# A nanobody interface with a DUF2384 domain-containing protein

The target was a bacterial DUF2384 domain-containing protein, possibly just one domain of it: MTFAQKKASISFLQGLRENGIISPRLFAEQFRVDLETLADLAHVPPEAISHVPESELLQDYMRNAASVISTLLESSDLDIERAITWFRHAPLIELGGATAEHYVSQGKTASVHGYVLTLAAGATG

The starting binder was a 119-residue nanobody: EVQLVESGGGLVQPGGSLTLSCAASGSTKGIIIMAWYRQAPGKKRELVAGITIDGFTKYMDSVKGRFTISRDNAKNSVYLQMNSLRAEDTAVYYCAAEVVRGLDFTDYWGQGTLVTVSS

This is the structural model for those sequences.
């Protein structure tokens, strides 16, 4: 991990926060999803996005998703745009072929992290 | 590897229409974007239209409203409907696919299909 990778990761994480929490609007903008999709992924009703942005379920999903992006930025040569595209669209064949987005939504964030680190080690090996 | 085979090119009069097709075969798991590029003689290759696996499209300005890109994910195929064709649309049209495997993004290209718009 380089200084540039660490700086990119920190800058990404800081850019999602507002008023001491992760902002659902900033998150949705960065991840290129609409707010209804974000609510579905976090397993909250759509009105929670505006009414209870600090809810534990919503904040947990966003934090977990952001942590996967952070790991990608720190452990690979992907820029932020490619990391987000990977998160949302890359099939994770060895985990069953769904996306990181799907697995994080299903509470399997640790498996996604392990997969990313395994891929990063293989890319260097 | 991914192989891309274009079809549907030909000679057409100005104002006419053509549909280009591109079928992807081989190791097609991980295709996340398919696109059409074109290259006229003596010019640089330029993006015409692209479509993501979840259906978001992008078009160059000069073709908006005239060209429509679509895809069939089950067939790993992309289509370009070209209407109101103009002489400046004459080019070799190339299908491209962006594929992700692990953390690696790789672009694949077809061999091209010629579209000629002439009276």

Residues are numbered sequentially along each chain, not by an antibody scheme, and all mutations are in the binder. The structures and binding effects were all computed, and would need experiments to confirm them.

The site was mostly helical. The binder's CDR1 and CDR2 gathered around target H89, with binder D54 paired to target R88. CDR3 laid L103 and F105 against target W86 and its neighbours, hydrogen-bonded to W86 through the G102 backbone, and paired E98 with target R82.

## Around target H89 and A90

The first step was I32V, in a CDR1 residue that rested on target H89. My reading of the prediction was that it strengthened binding, and the variant became the incumbent, the design to beat. V32 kept H89 and added target T85, which binder F105 now reached too. Removing a methyl group may have let both loops settle closer to the helix.

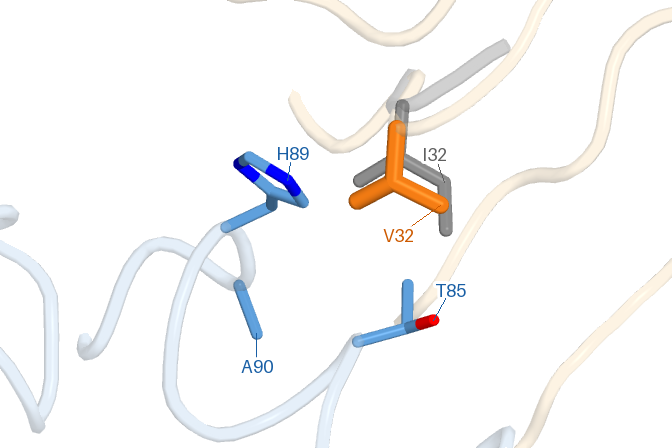
I32V beside target T85, H89 and A90, with the old side chain gray, the new one orange and target residues blue. Only one of the repeated predictions is pictured each time, with dashes for its possible hydrogen bonds; the text counts only contacts that most of the models share.

Next came G30V+T52S+V100W. Binder G30 and T52 had grazed target P91 and H89 respectively, while V100 lay against target A90. The variant was predicted to bind far less tightly than the incumbent. It could not be placed reliably on the target, so crowding by the tryptophan or the new valine was only a guess.

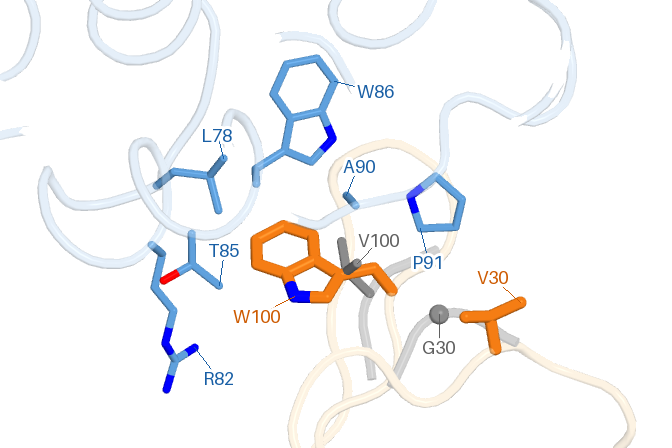
V100W and G30V with target L78, R82, T85, W86, A90 and P91.

D54P replaced the CDR2 aspartate that formed a salt bridge with target R88 and leaned on H89. It made the modelled binding worse. Proline still touched H89, but the salt bridge went, as did the packing of binder I53 against H89. Proline's constraint on the loop may have mattered as much as the missing charge.

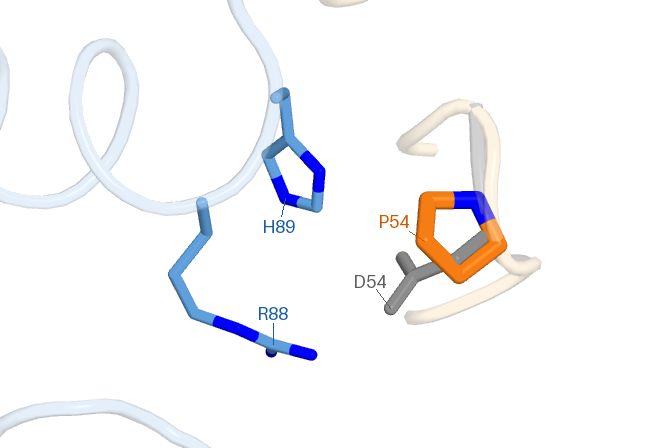
D54P beside target R88 and H89.

I53T+F56G changed one CDR2 residue that sat against target H89 and another with no consistent target contact. Relative to the incumbent, the pair was predicted to favor complex formation, and both mutations were carried forward. T53 only brushed H89, while binder V32 gained target A90. The loops may have seated a little differently, but neither mutation could be credited alone.

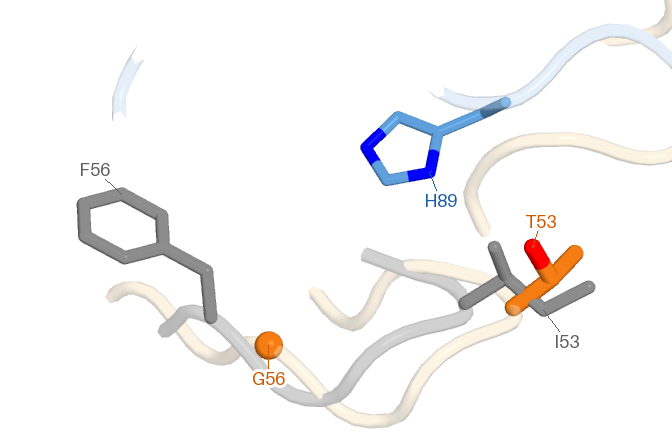
I53T and F56G with target H89.

## CDR3 and the surface around target W86

G30F+V32Q+F105I altered two loops. Binder G30 had skimmed target P91, V32 had covered target T85, H89 and A90, and F105 had nestled among target L78, R82, T85 and W86. Predicted binding dropped steeply, and no trustworthy arrangement of the complex emerged. Added bulk at 30, polarity at 32 and loss of the ring at 105 were all plausible causes.

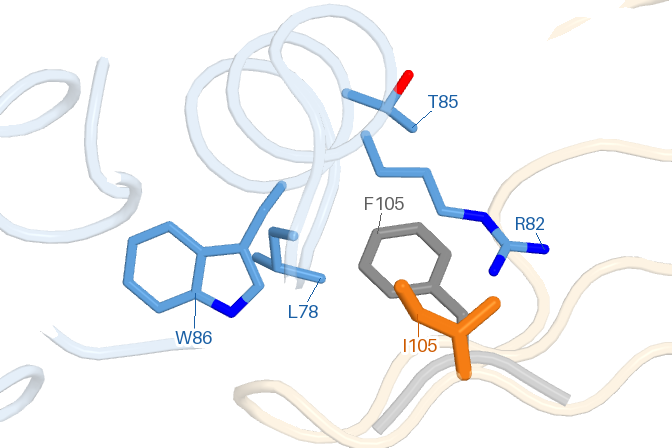
F105I laid onto the earlier design's pose, with target L78, R82, T85 and W86.

D54G+F105R removed the acid facing target R88 and put arginine in place of that same phenyl ring. My expectation from the calculation was much weaker binding. There was no dependable pose to inspect, though a positive charge would probably sit poorly on a largely nonpolar patch beside target R82. The glycine could also have contributed.

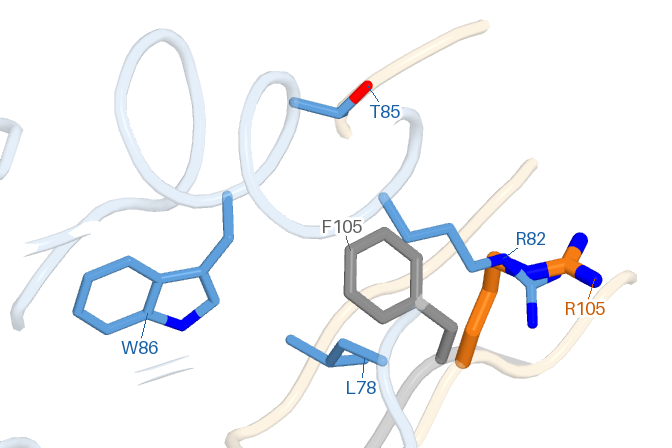
F105R superimposed on the earlier design's pose, with target L78, R82, T85 and W86.

F105L alone exchanged the ring lying on target L78, R82, T85 and W86 for a smaller hydrophobic group. This variant was computed to bind far less tightly than the incumbent. Leucine kept R82, T85 and W86 but missed L78. Binder V32 also lost target T85 and A90, although binder L103 picked up target S76. Hydrophobicity alone seemed insufficient: the ring's reach and flat shape may have both filled the patch and positioned the neighbouring loop.

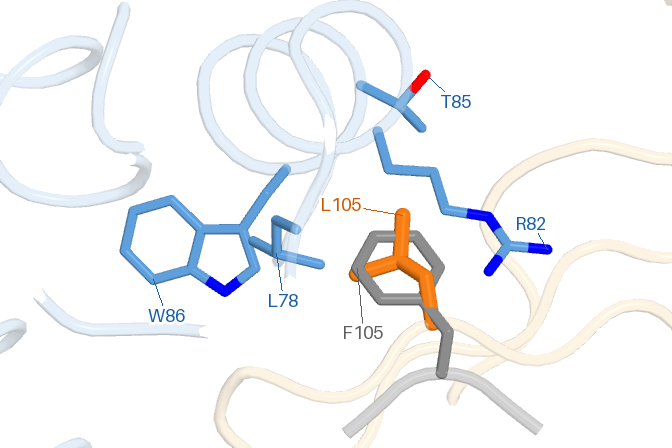
F105L among target L78, R82, T85 and W86.

E98R+L103F reversed the charge paired with target R82 and enlarged the leucine resting on target W86, L119 and A120. Together they made for a poorer binder in the prediction. F103 kept those partners and added target L72, S76 and V116, but R98 now sat near the like charge of R82. Binder V32 lost target A90, and F105 lost target W86. Repulsion may have outweighed the wider packing, or the new ring may have displaced its neighbour.

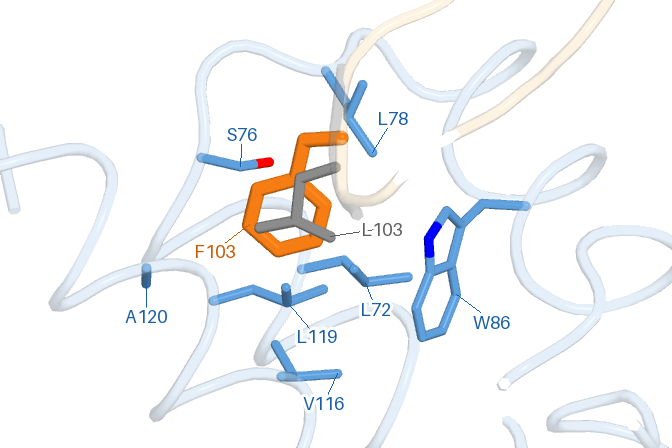
L103F with target L72, S76, L78, W86, V116, L119 and A120.

L103V+F105Y changed both hydrophobic side chains flanking target W86, shortening one and adding a hydroxyl to the other. Against the incumbent, this appeared to strongly disfavor the modelled complex, whose geometry was left uncertain. Valine might have fallen short of target L119 and A120, or the hydroxyl might have been costly to bury.

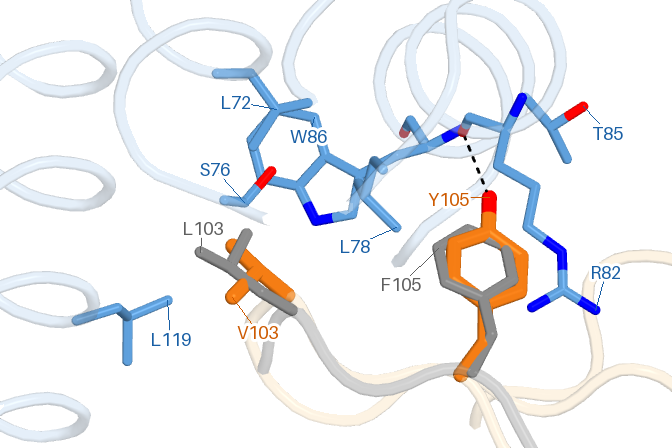
L103V and F105Y with target L72, S76, L78, R82, T85, W86 and L119.

F105T put a small polar residue where the ring had met target L78, R82, T85 and W86. Computed binding fell sharply, with no convincing placement of the binder. As with leucine, the loss belonged to position 105 alone, which supported the idea that this patch needed a large nonpolar face.

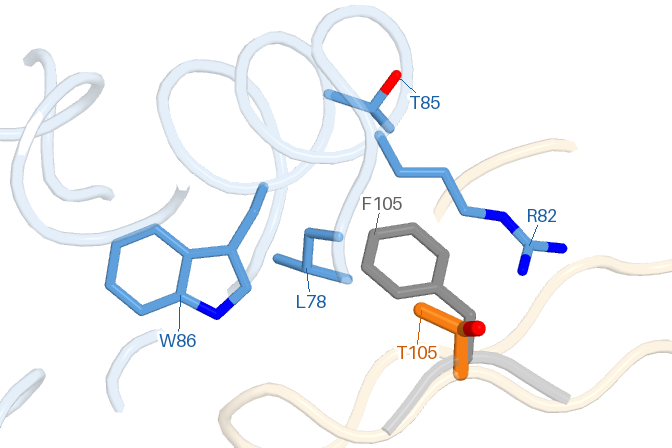
F105T overlaid on the earlier design's pose, with target L78, R82, T85 and W86.

## The target's R88 to I93 stretch and its surroundings

K29W+D54K+E98Q replaced a CDR1 lysine lying on target I93, along with the acids paired to target R88 and R82. I took the prediction to mean greatly weakened binding. No reliable structure resulted, but removing both acids and adding a lysine near R88 probably suited this arginine-bearing surface badly. The tryptophan's share was unknown.

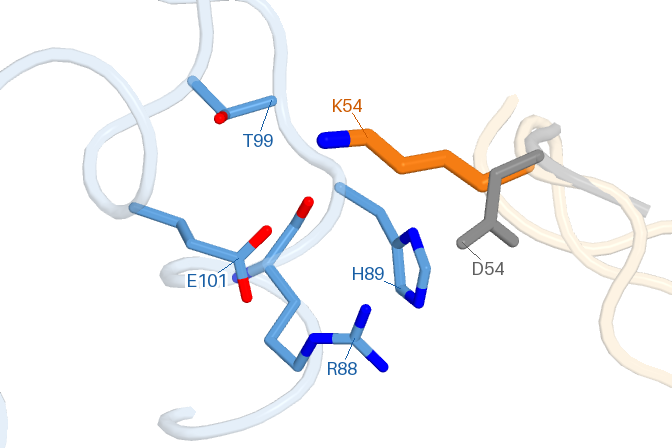
D54K laid onto the earlier design's pose, with target R88, H89, T99 and E101.

K29S+T53S trimmed the lysine on target I93 and the threonine at the edge of target H89. The variant was expected to bind about as tightly as the incumbent, which stayed in place. S29 gave up I93 and just reached target P91, while S53 remained in light contact with H89. Neither original side chain seemed to contribute much in this setting.

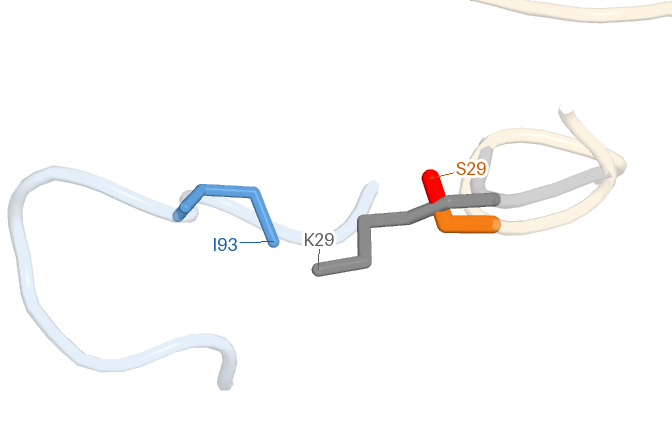
K29S near target I93.

G30Y+T52L added bulk at a glycine that grazed target P91 and at a threonine that, in this incumbent, pressed against target H89. The pair worsened predicted binding. Y30 reached target I93 and L52 stayed on H89, but binder V32 lost target A90. A new contact at the rim may have come at the expense of the fit nearer the centre.

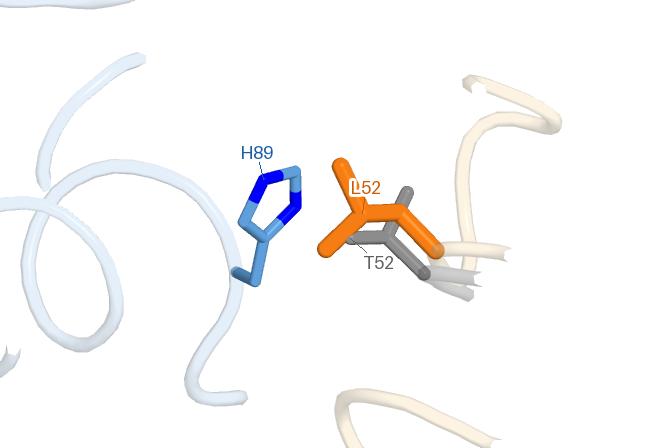
T52L beside target H89.

V100T swapped the valine on target A90 for a polar residue of similar shape. Modelled complex formation seemed essentially unaffected, and the incumbent was retained. Threonine made the same contact, suggesting that this spot could accept a hydroxyl when size was preserved.

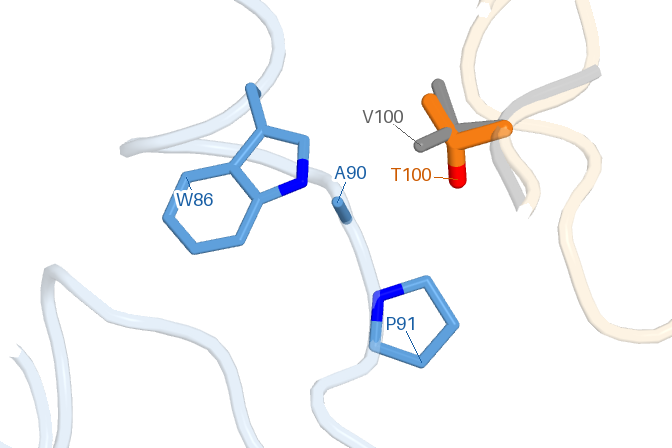
V100T with target W86, A90 and P91.

K29I+T52D+S54 offered no lysine for target I93 and moved the CDR2 acid: written in full, the step was K29I+T52D+D54S, with T52 having rested on target H89 and D54 having paired with target R88. Predicted binding rose, and this became the incumbent. D52 both packed against H89 and hydrogen-bonded to it. I29 only brushed target P91 and I93, and S54 only brushed R88 and H89. Better polar contact with the histidine may have more than repaid the lost salt bridge, though the three mutations were not separated.

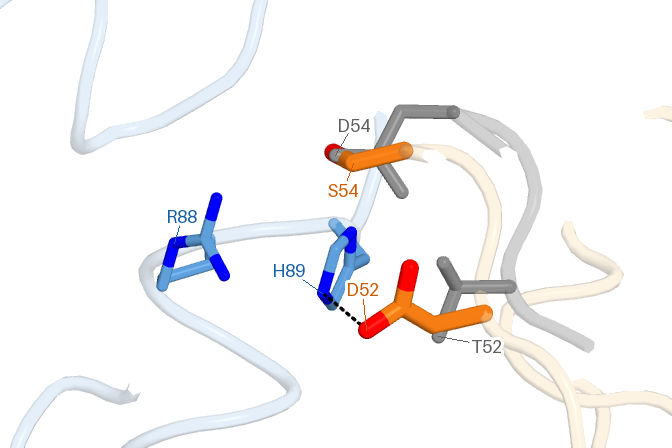
T52D and D54S beside target R88 and H89.

I29S+D52T+S54D shortened the residue skimming target P91 and I93, removed the aspartate bonded to target H89, and restored the acid where serine had grazed R88 and H89. The variant was predicted to bind less tightly than the incumbent. The R88 salt bridge returned, but T52 met H89 without a hydrogen bond, and S29 had no lasting contact. Since serine at 29 had seemed harmless earlier, I inferred that the acid was better placed at 52 than at 54.

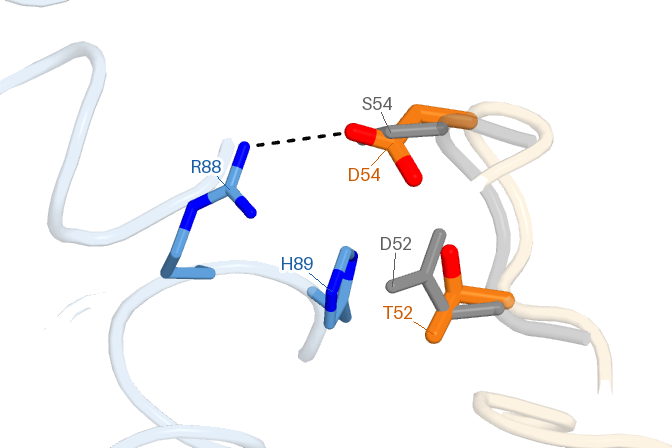
D52T and S54D beside target R88 and H89.

D52K alone reversed the charge of the residue hydrogen-bonded to target H89. It made computed binding far worse. Lysine still lay against H89, but lost the hydrogen bond and approached the positive charge of target R32. Binder T53 also lost a hydrogen bond it had been making to H89, while I29 settled onto target I93. Repulsion and the broken polar contacts probably both counted.

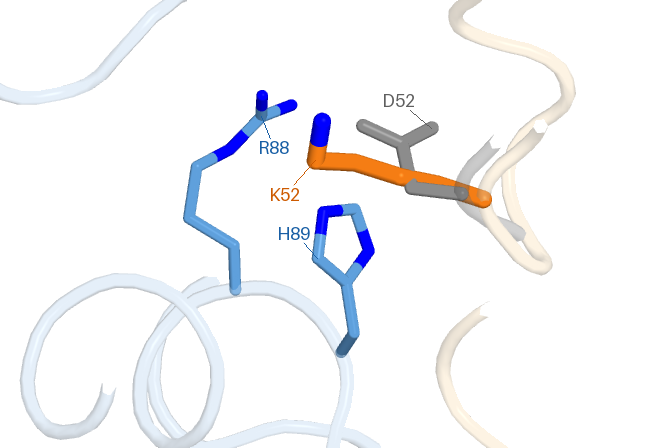
D52K with target R88 and H89.

D52L+G102R replaced that same partner of target H89, together with the CDR3 glycine whose backbone bonded to target W86. Relative to the incumbent, the pair was predicted to disfavor complex formation heavily. R102 kept the backbone bond, formed a salt bridge with target E94 and lay against target L119. However, L52 scarcely reached H89, and binder I33 lost its contact with target T85. Losing the aspartate was the likelier cause, given the other changes at 52, but a cost from the arginine could not be excluded.

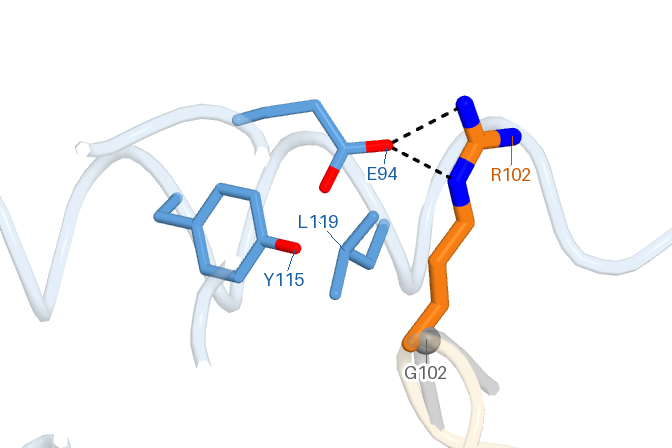
G102R with target E94, Y115 and L119.

## The whole interface

The best design of the series carried K29I+I32V+T52D+I53T+D54S+F56G. It was predicted to bind far better than the start, and its interface was modelled with confidence.

Its sequence was: EVQLVESGGGLVQPGGSLTLSCAASGSTIGIVIMAWYRQAPGKKRELVAGIDTSGGTKYMDSVKGRFTISRDNAKNSVYLQMNSLRAEDTAVYYCAAEVVRGLDFTDYWGQGTLVTVSS

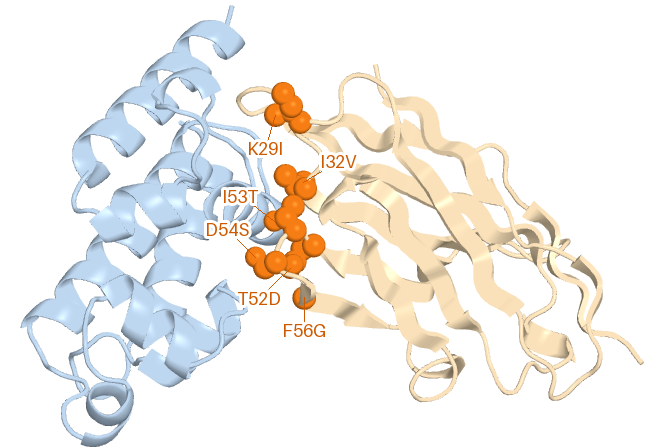
The whole final complex, with the target pale blue, the binder pale orange and side chains that differ from the start as orange spheres.

The predictions favored a hydrophobic CDR3 anchor around target W86. Binder position 105 gave the clearest preference: phenylalanine covered target L78, R82, T85 and W86, and neither leucine nor threonine could stand in for it. Beside it, L103 lay on target W86, L119 and A120, the G102 backbone bonded to W86, and E98 and D107 paired with target R82, although none of these was tested alone. Binder position 100 accepted valine or threonine against target A90.

Around target H89, the predictions favored compact side chains. Valine did better than isoleucine at binder position 32, with neighbouring I33 resting on target T85. Binder D52 and T53 supplied hydrogen bonds to the histidine, and in that arrangement a salt bridge to target R88 was dispensable.

They argued against giving up the phenyl ring at 105 or placing a positive charge at 52. From combined mutations only, they also argued against positive charge facing target R82 or R88, and against bulk at binder position 30. Extra contacts from larger side chains did not rescue variants that disturbed the packing and polar pairing around target R82, W86 and H89.